# Reading an antibody interface with a bacterial nuclease domain

The target is a bacterial Phage-Barnase-EndoU-ColicinE5/D-RelE like nuclease 2 domain-containing protein.

Target sequence: MDTVISVDGVPIRLTEERWFHIVENLDDMAGHYDDVLETVADPDLVLPGYRGSLIAVRNYGRKRYLFAIYRQVSCDDGFVITAYFDSKINRKRAIWKKT

Starting antibody Fv, numbered sequentially along each chain: VH: EVQLVESGGGLVQPGGSLRLSCAASGFTVSNYRMHWVRQAPGKGLEWVASILSKYGLTSYADSVKGRFTISADTSKNTAYLQMNSLRAEDTAVYYCARSSVKRSRRGPRYLVGLDYWGQGTLVTVSS VL: DIQMTQSPSSLSASVGDRVTITCRASQSIDNNLAWYQQKPGKAPKLLIYSASILQSGVPSRFSGSRSGTDFTLTISSLQPEDFATYYCQQYYGSPYTFGQGTKVEIK

Structure prediction before any mutation:
């Protein structure tokens, strides 16, 4: 289990259980464990997600964006829910952008 | 320039209530952690409460939990501390403070301690 | 809760002296430790964060170090404006506890 600090200063855990679940359901995520952590720690932008979750988005080139969905449970704790690649972003929904 | 200005302190009887305000300028309150820190006369510093107002996430010292409420109003760029059921031991100067997040080049994000403080507002709880 | 044990509680020193203040955490806090200076009647001022990083505008005679759960603030050559009370604070997790303080006085 590894932890990174979000754009809000909240520690975000990527647990072995969540990583196994991501890879089990999304074959193209295998090998991208560190990319998920990097996306949460250093996104290009953050979008709102379902039911209070947050979506960190990072450009990995070739029209591939990594979306890491996470939740901040308290000022001192959060966790990654899931992650996936997509080619399309609604930038107008961003609640945080890298300057 | 970053500024924090506390107001709302005063003399209050035990069991009374008071609301402190922390007006911020030079930054947007919802983009930072806001904190209240108090100092009883002749004593050290005691952290009281913190808020990440963008997400409604709060935390409190055990000594004030259930009695004090930290909040923020983004339209006024102001943090608040609602203090209820006040006790003599709550007598202190109350400081508003901000903390921030930085990132080293190619490194992880990290918290910065309380980088800006107001000048404080005195609360006296006495019969 | 993470307890911060700061020592000494007070010390007397002369201008030009090397001053060392220590702070011990009751558990690992990584580098989540700040040092503050407070003069009478004034708000505290951040000196050092992340155990060893000097805040902008703070003189280079101030430095911080870490060994495990032991943290040290050093003033290499004490100046007249350095007579104050110093506090450490952990910000690894709430409650974000302070040390008890160290008063540095003129000898």
């Amino acid at each position: 289990m590894d932890t990174v600090i979000s754009v809000d200063g909240v520690p975000i855990r990527l647990t072995e259980e969540r990583w196994f679940h991501i890879v089990e359901n999304l074959d193209d995520m295998a090998g991208h464990y560190d990319d998920v952590l990097e996306t949460v720690a250093d996104p290009d932008l953050v979008l709102p997600g379902y039911r209070g979750s947050l979506i960190a988005v990072r450009n990995y080139g070739r029209k591939r964006y990594l979306f890491a969905i996470y939740r901040q449970v308290s000022c001192d704790d959060g966790f990654v829910i899931t992650a996936y690649f997509d080619s399309k972003i609604n930038r107008k929904r961003a609640i945080w952008k890298k300057t | 320039e970053v500024q924090l200005v506390e107001s709302g302190g005063g003399l209050v009887q035990p069991g009374g209530s008071l609301r402190l305000s922390c007006a911020a300028s030079g930054f947007t309150v919802s983009n930072y952690r806001m904190h209240w820190v108090r100092q009883a006369p002749g004593k050290g510093l005691e952290w009281v409460a913190s808020i990440l107002s963008k997400y409604g996430l709060t935390s409190y010292a055990d000594s004030v939990k259930g009695r004090f409420t930290i909040s923020a109003d983004t339209s006024k760029n102001t943090a608040y501390l609602q203090m209820n059921s006040l006790r003599a031991e709550d007598t202190a100067v109350y400081y508003c403070a901000r903390s921030s997040v930085k990132r080293s080049r190619r490194g992880p994000r990290y918290l910065v301690g309380l980088d800006y403080w107001g000048q404080g507002t005195l609360v006296t709880v006495s019969s | 809760d993470i307890q911060m044990t700061q020592s000494p509680s007070s010390l007397s020193a002369s201008v030009g002296d090397r001053v060392t203040i220590t702070c011990r955490a009751s558990q690992s806090i990584d580098n989540n430790l700040a040092w503050y200076q407070q003069k009478p009647g004034k708000a505290p001022k951040l000196l050092i964060y992340s155990a060893s990083i000097l805040q902008s505008g703070v003189p280079s005679r101030f430095s911080g170090s870490r060994s495990g759960t032991d943290f040290t603030l050093t003033i290499s050559s004490l100046q007249p404006e350095d007579f104050a009370t110093y506090y450490c604070q952990q910000y690894y997790g709430s409650p974000y506890t302070f040390g008890q303080g160290t008063k540095v006085e003129i000898k």

All structures and binding outcomes here are computational estimates, and none has been measured.

## CDR-H2 and CDR-L3

Which direction does binding move with VH L57F + VL G93N?

Result: Sharply downward in the prediction, so the starting design remains the running best. VH Leu57 originally rests against target Ser74, while VL Gly93 only grazes target Asp76. The mutant cannot be placed reliably on the target, so there are no new contacts to tell us which edit is responsible.

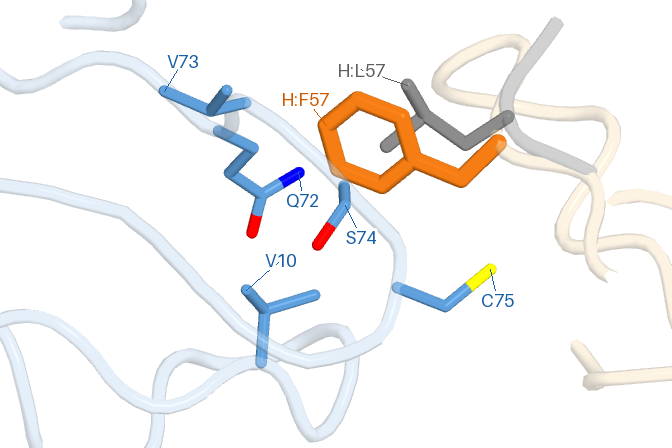
VH L57F, overlaid on the earlier pose near target Gln72 to Cys75, with the old side chain gray, the new one orange and target residues blue. Each close-up shows one of several predicted models, with close polar atoms joined by dashes; a bond that most other predictions lack is treated as absent in the text.

What does VH Y55F + VL Y96H do to affinity for the target?

Result: It lowers predicted affinity. VH Phe55 still lies against target Asp8 and Leu54 but lacks the hydroxyl for tyrosine's hydrogen bond to Asp8. VL His96 keeps its predecessor's hydrogen bond and packing with target Asp76. The missing hydroxyl is a plausible cause, although VH Arg103 also loses its packing against target Asp42.

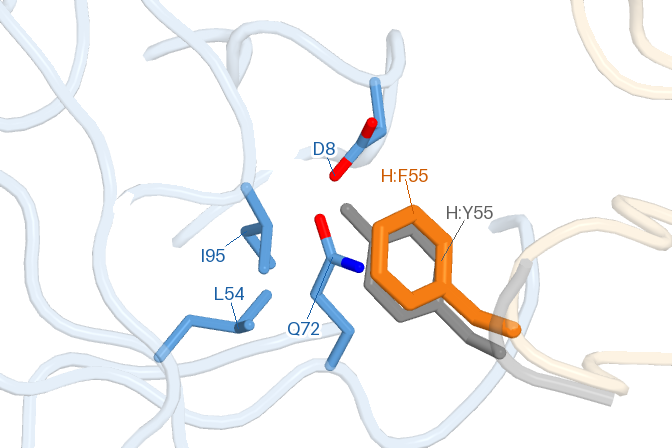
VH Y55F beside target Asp8 and Leu54.

## Charged side chains of the heavy-chain loops

Would VH R33Q + VH R109L + VL S94G make this antibody worse at binding or better?

Result: Neither; predicted binding is about the same, and the edits are not kept. VH Gln33 gives up arginine's salt bridge to target Asp76, but preserves hydrogen bonds to the backbone of Gly9 and Cys75 and adds Asp8. VH Leu109 holds target Val7 and the Ala41 backbone while letting go of Ile5. VL Gly94 loses serine's hydrogen bonds to Asp76. Gains and losses may roughly cancel.

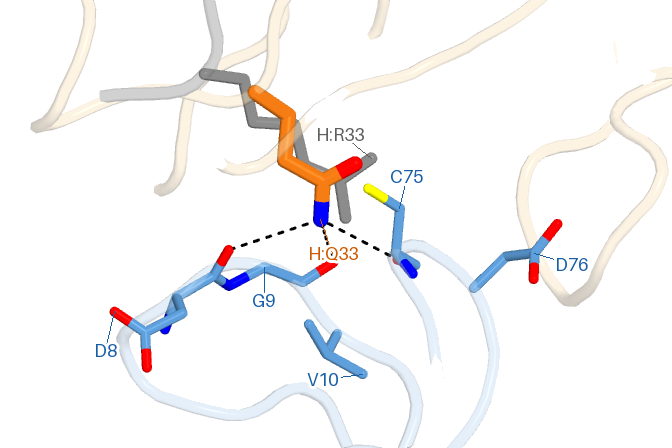
VH R33Q with target Asp8, Gly9, Cys75 and Asp76.

For binding to the target, is VH K54E + VH R103H an upgrade or a downgrade?

Result: A large predicted downgrade. In the running best, VH Lys54 hydrogen-bonds to the backbone of target Ile95, and VH Arg103 forms a salt bridge with target Asp42. No dependable pose emerges for the mutant. Removing positive charge and adding negative charge probably suits this acidic site poorly.

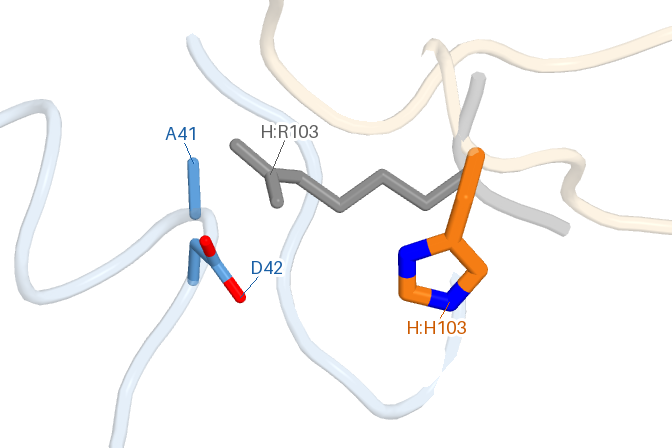
VH R103H next to target Ala41 and Asp42.

## Around target Asp76 and Asp8

How does VL G93L + VL S94L alter the interaction with the target?

Result: The modelled interaction is diminished. VL Leu93, like glycine, hardly reaches target Asp76. VL Leu94 keeps the backbone hydrogen bond to Asp76 but replaces serine's side-chain bond with nonpolar contact. Asp76 also loses its salt bridge to VH Arg33 and its contacts with VL Tyr96, suggesting that the carboxylate is left short of polar partners.

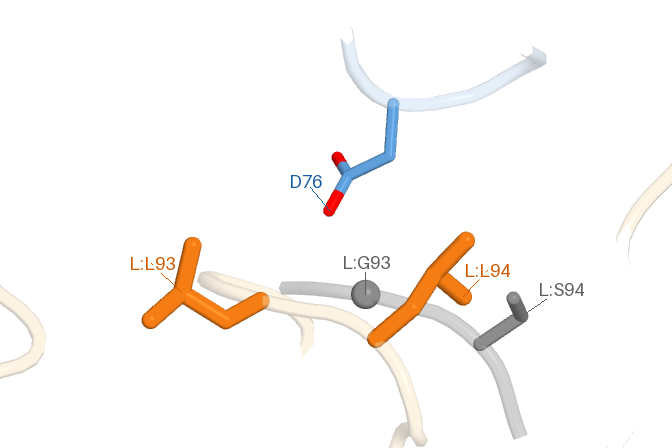
VL G93L + VL S94L around target Asp76.

Which way does binding go with VH Y55I + VH G107R?

Result: Steeply downward, as computed. Isoleucine has neither the ring nor the hydroxyl that VH Tyr55 presents to target Leu54 and Asp8, while VH Gly107 has no lasting target contact to lose. The mutant's placement is uncertain, so blaming the loss of tyrosine remains an inference.

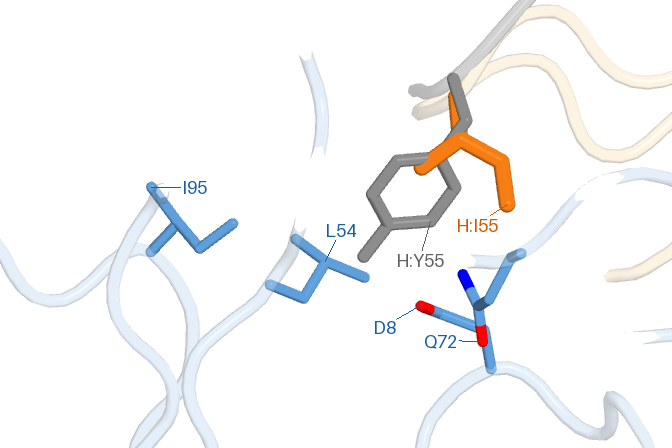
VH Y55I among target Asp8, Leu54, Gln72 and Ile95.

## CDR-H2 and its neighbours along the target's strands

What happens to affinity with VH L52K + VH L57I + VH L111F?

Result: Predicted affinity falls a long way. VH Leu52, Leu57 and Leu111 originally touch target Cys75, Ser74 and Gly9, respectively. A charge, a branch nearer the backbone or a bulky ring could each disturb that fit, and without a trustworthy pose we cannot separate them.

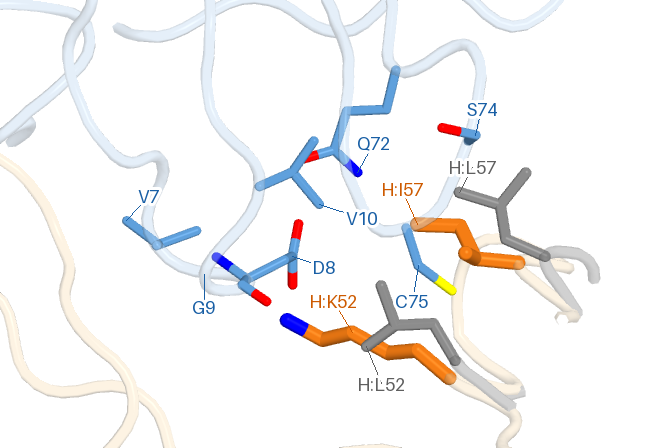
VH L52K + VH L57I, overlaid on the earlier pose near target Asp8, Ser74 and Cys75.

Would binding be better or worse with VH Y55W + VH L57R + VL S94V?

Result: Much worse, by prediction. The edits remove the hydroxyls that VH Tyr55 offers target Asp8 and VL Ser94 offers target Asp76, and put a charge where VH Leu57 meets target Ser74. Any of these could matter, but the modelling settles on no clear arrangement.

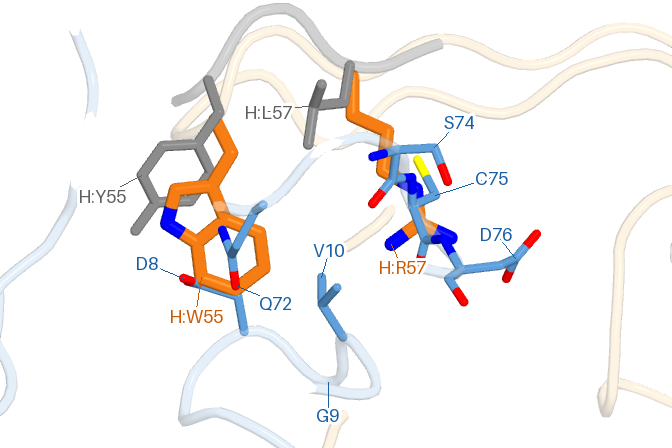
VH Y55W + VH L57R, superimposed on the earlier pose beside target Asp8, Gln72 and Ser74.

Is VH Y55K + VL S94R an upgrade or a downgrade?

Result: A severe downgrade in computed binding. VH Tyr55 and VL Ser94 hydrogen-bond to target Asp8 and Asp76, so positive replacements might seem natural, yet the mutant finds no convincing pose. Perhaps charge cannot stand in for the tyrosine ring against target Leu54, though this pair isolates neither edit.

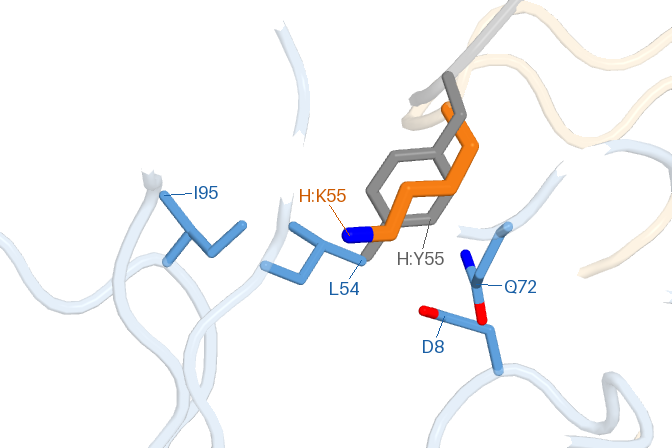
VH Y55K, laid over the earlier pose near target Asp8 and Leu54.

How does VH K54R + VL N32T change the interaction?

Result: The predicted interaction is essentially unaltered, and the running best stays. VH Arg54 loses lysine's hydrogen bond to the target Ile95 backbone and merely brushes Ile95 and Asp8. VL position 32 makes no steady contact either way, while VH Arg109 gains contact with target Trp96. The Ile95 bond appears dispensable here.

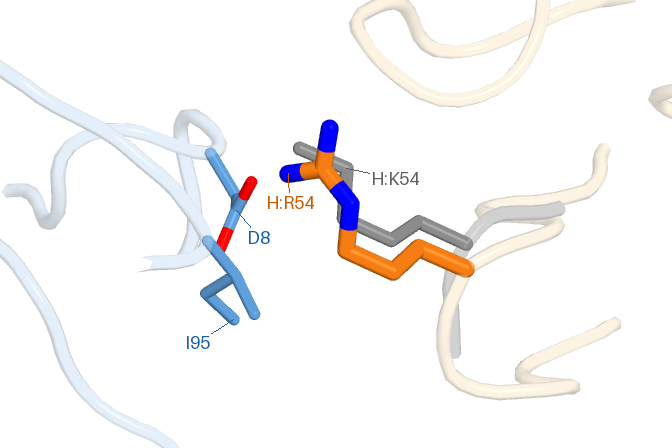
VH K54R with target Asp8 and Ile95.

## VH Leu52 and CDR-H3

In which direction does VH L52F + VH R109P take binding?

Result: Downward, in the model. VH Phe52 leans on target Asp8, whereas leucine meets Cys75. VH Pro109 touches target Ile5 and Ala41 but loses arginine's Val7 contact and its hydrogen bond to the Ala41 backbone. Proline has no backbone NH to donate, which may contribute, as may the lost salt bridge between VH Arg33 and target Asp76.

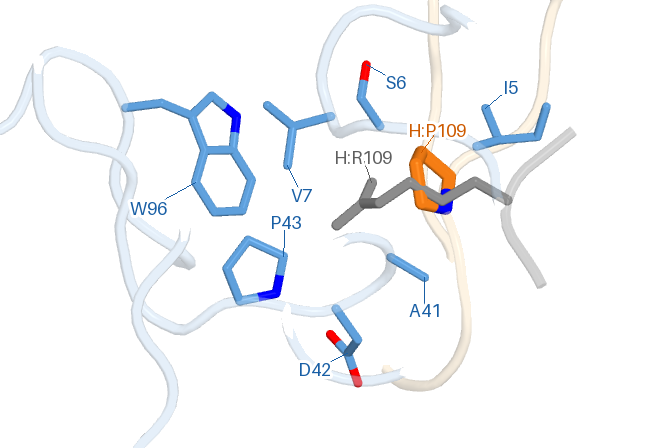
VH R109P near target Ile5, Val7 and Ala41.

What does VH L52H + VH V101T do to affinity?

Result: It greatly lowers expected affinity. VH Leu52 and Val101 supply nonpolar contact with target Cys75 and Gly9, and both replacements are more polar. Burying polar groups without partners can be costly, but the mutant's pose is too uncertain to confirm that explanation.

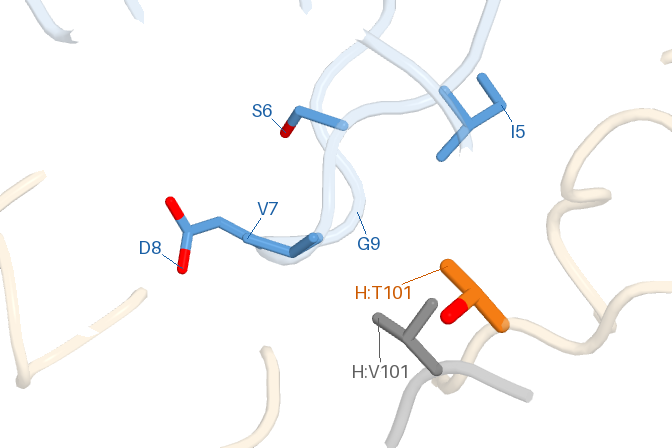
VH V101T alongside target Ile5 to Gly9.

Would VH L52R + VH L111H make for a worse binder or a better one?

Result: A far worse one, as predicted. The leucines that meet target Cys75 and Gly9 give way to a charged side chain and a polar ring, and no reliable complex emerges. Every mutant that replaces VH Leu52 fares poorly, which suggests that leucine suits the spot, although other edits always come along.

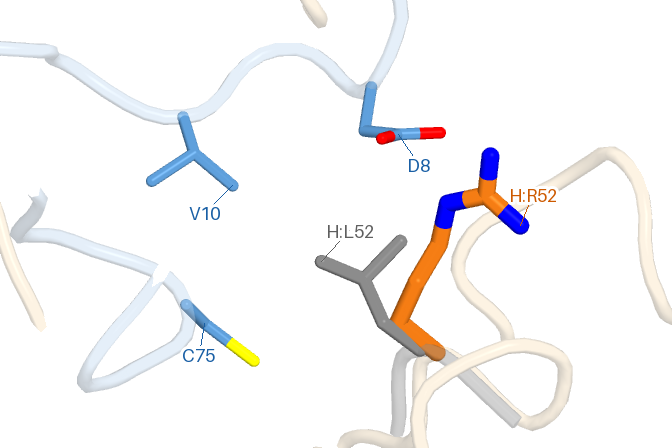
VH L52R, overlaid on the earlier pose near target Asp8, Val10 and Cys75.

## Target Gln72 to Asp76 and the Val7 patch

For binding, is VH R33Q + VH L57F + VH R109L an upgrade or a downgrade?

Result: A predicted upgrade, and this mutant becomes the running best. VH Phe57 spreads across target Gln72, Val73, Ser74 and Cys75, where leucine meets only Ser74. VH Gln33 keeps the hydrogen bonds to the target Gly9 and Cys75 backbone without the Asp76 salt bridge. VH Leu109 leaves target Ile5 but sits against nonpolar Val7 and Ala41, bonding to Ala41 backbone to backbone. VH Lys54 also gains a salt bridge to target Asp8.

Recall that VH R33Q + VH R109L changes little alongside VL S94G, and that VH L57F fares badly alongside VL G93N. We cannot read an edit's worth from a single combination.

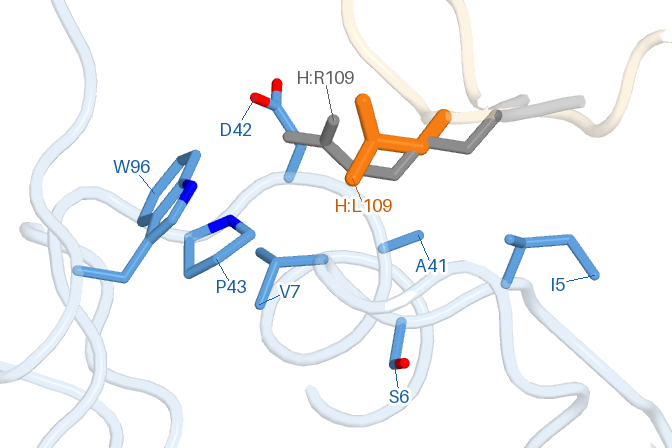
VH R109L with target Ile5, Val7 and Ala41.

How does VH F57L + VH S59M alter the interaction?

Result: The computed interaction is enhanced, and both edits pass into the running best. VH Ser59 has no steady contact, whereas methionine reaches target Ser74, Cys75 and Asp76. The restored VH Leu57 covers less than phenylalanine but retains target Gln72 and Ser74. Target Asp8 loses its salt bridge to VH Lys54 and gains contacts with VH Gln33 and Leu52. Methionine's flexible reach plausibly more than repays the lost ring.

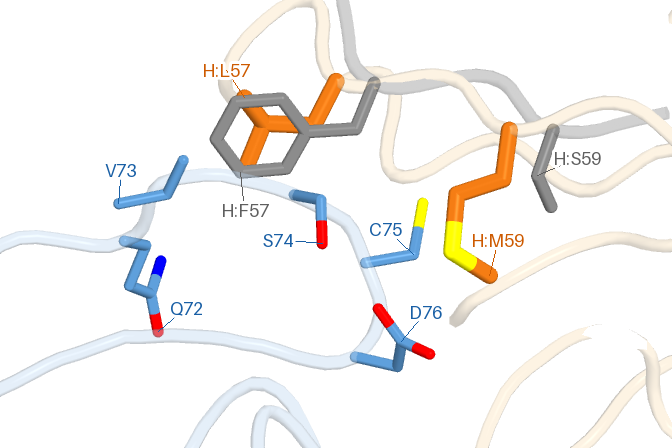
VH F57L + VH S59M along target Gln72 to Asp76.

Which way does binding move with VH T58D + VL S94D?

Result: Far downward in the prediction, so neither edit is kept. VH position 58 only skims target Cys75 before and after. VL Asp94 keeps the backbone hydrogen bond to target Asp76 but loses serine's side-chain bond. Repulsion between neighbouring carboxylates is a likely contributor.

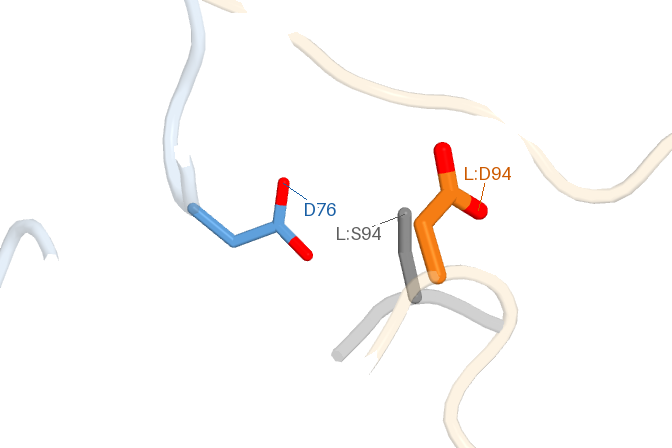
VL S94D beside target Asp76.

What does VH Y110M + VL S94R do to affinity?

Result: It raises predicted affinity, making this the running best. VH Tyr110 only grazes target Ile5, and methionine makes no lasting contact. VL Arg94 keeps the backbone hydrogen bond to target Asp76 and trades serine's side-chain bond for packing. Positive charge may help there, although no salt bridge appears and neither edit is tested alone. The earlier loss with VL S94R may therefore reflect its partner, VH Y55K, or the different background.

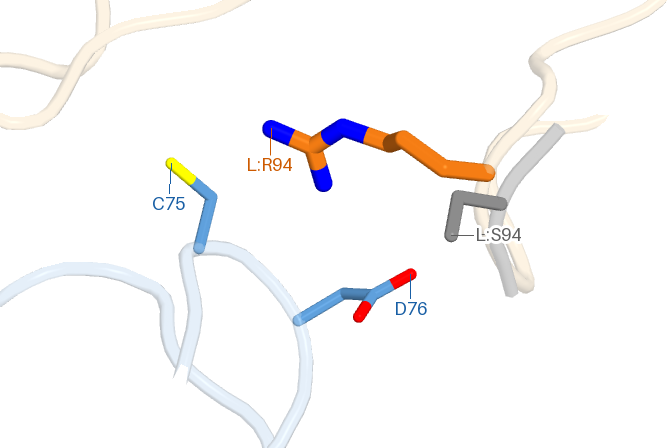
VL S94R near target Cys75 and Asp76.

## The whole interface

The best design overall carries VH R33Q + VH S59M + VH R109L + VH Y110M + VL S94R. It is predicted to bind far better than the start, with a confidently modelled interface.

Final sequence: VH: EVQLVESGGGLVQPGGSLRLSCAASGFTVSNYQMHWVRQAPGKGLEWVASILSKYGLTMYADSVKGRFTISADTSKNTAYLQMNSLRAEDTAVYYCARSSVKRSRRGPLMLVGLDYWGQGTLVTVSS VL: DIQMTQSPSSLSASVGDRVTITCRASQSIDNNLAWYQQKPGKAPKLLIYSASILQSGVPSRFSGSRSGTDFTLTISSLQPEDFATYYCQQYYGRPYTFGQGTKVEIK

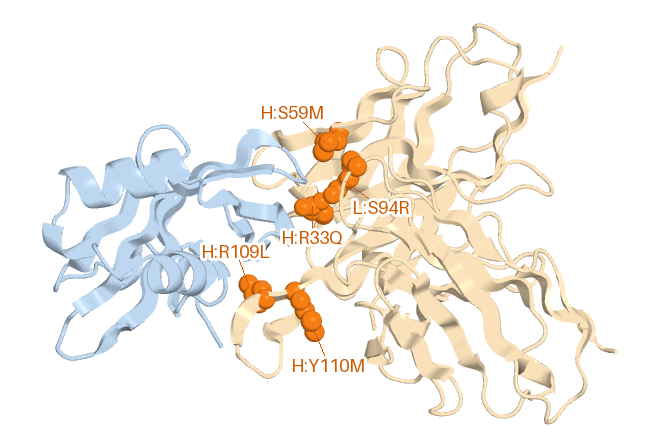
The final complex, with the target pale blue, the binder pale orange and side chains that differ from the start as orange spheres.

So what does this target want from a binder? The predictions favor well-placed polar groups: VH Gln33 bonding to the target backbone at Asp8, Gly9 and Cys75, VH Tyr55 offering a hydroxyl to Asp8 and a ring to Leu54, and VH Arg103 pairing with Asp42. At VL position 94 they favor a backbone hydrogen bond to target Asp76, with arginine fitting the final setting.

Around these, they favor nonpolar side chains: VH Leu52 against target Asp8, VH Leu57 and Met59 along Gln72 to Asp76, VH Leu109 on Val7 with its backbone bonded to Ala41, and VH Leu111 over Ile5 and Gly9.

They disfavor replacing VH Tyr55, putting polar or charged residues at VH 52 or 111, placing proline at VH 109, and adding acidic residues near the target's aspartates. Each of these cautions is an inference from edits made in combination.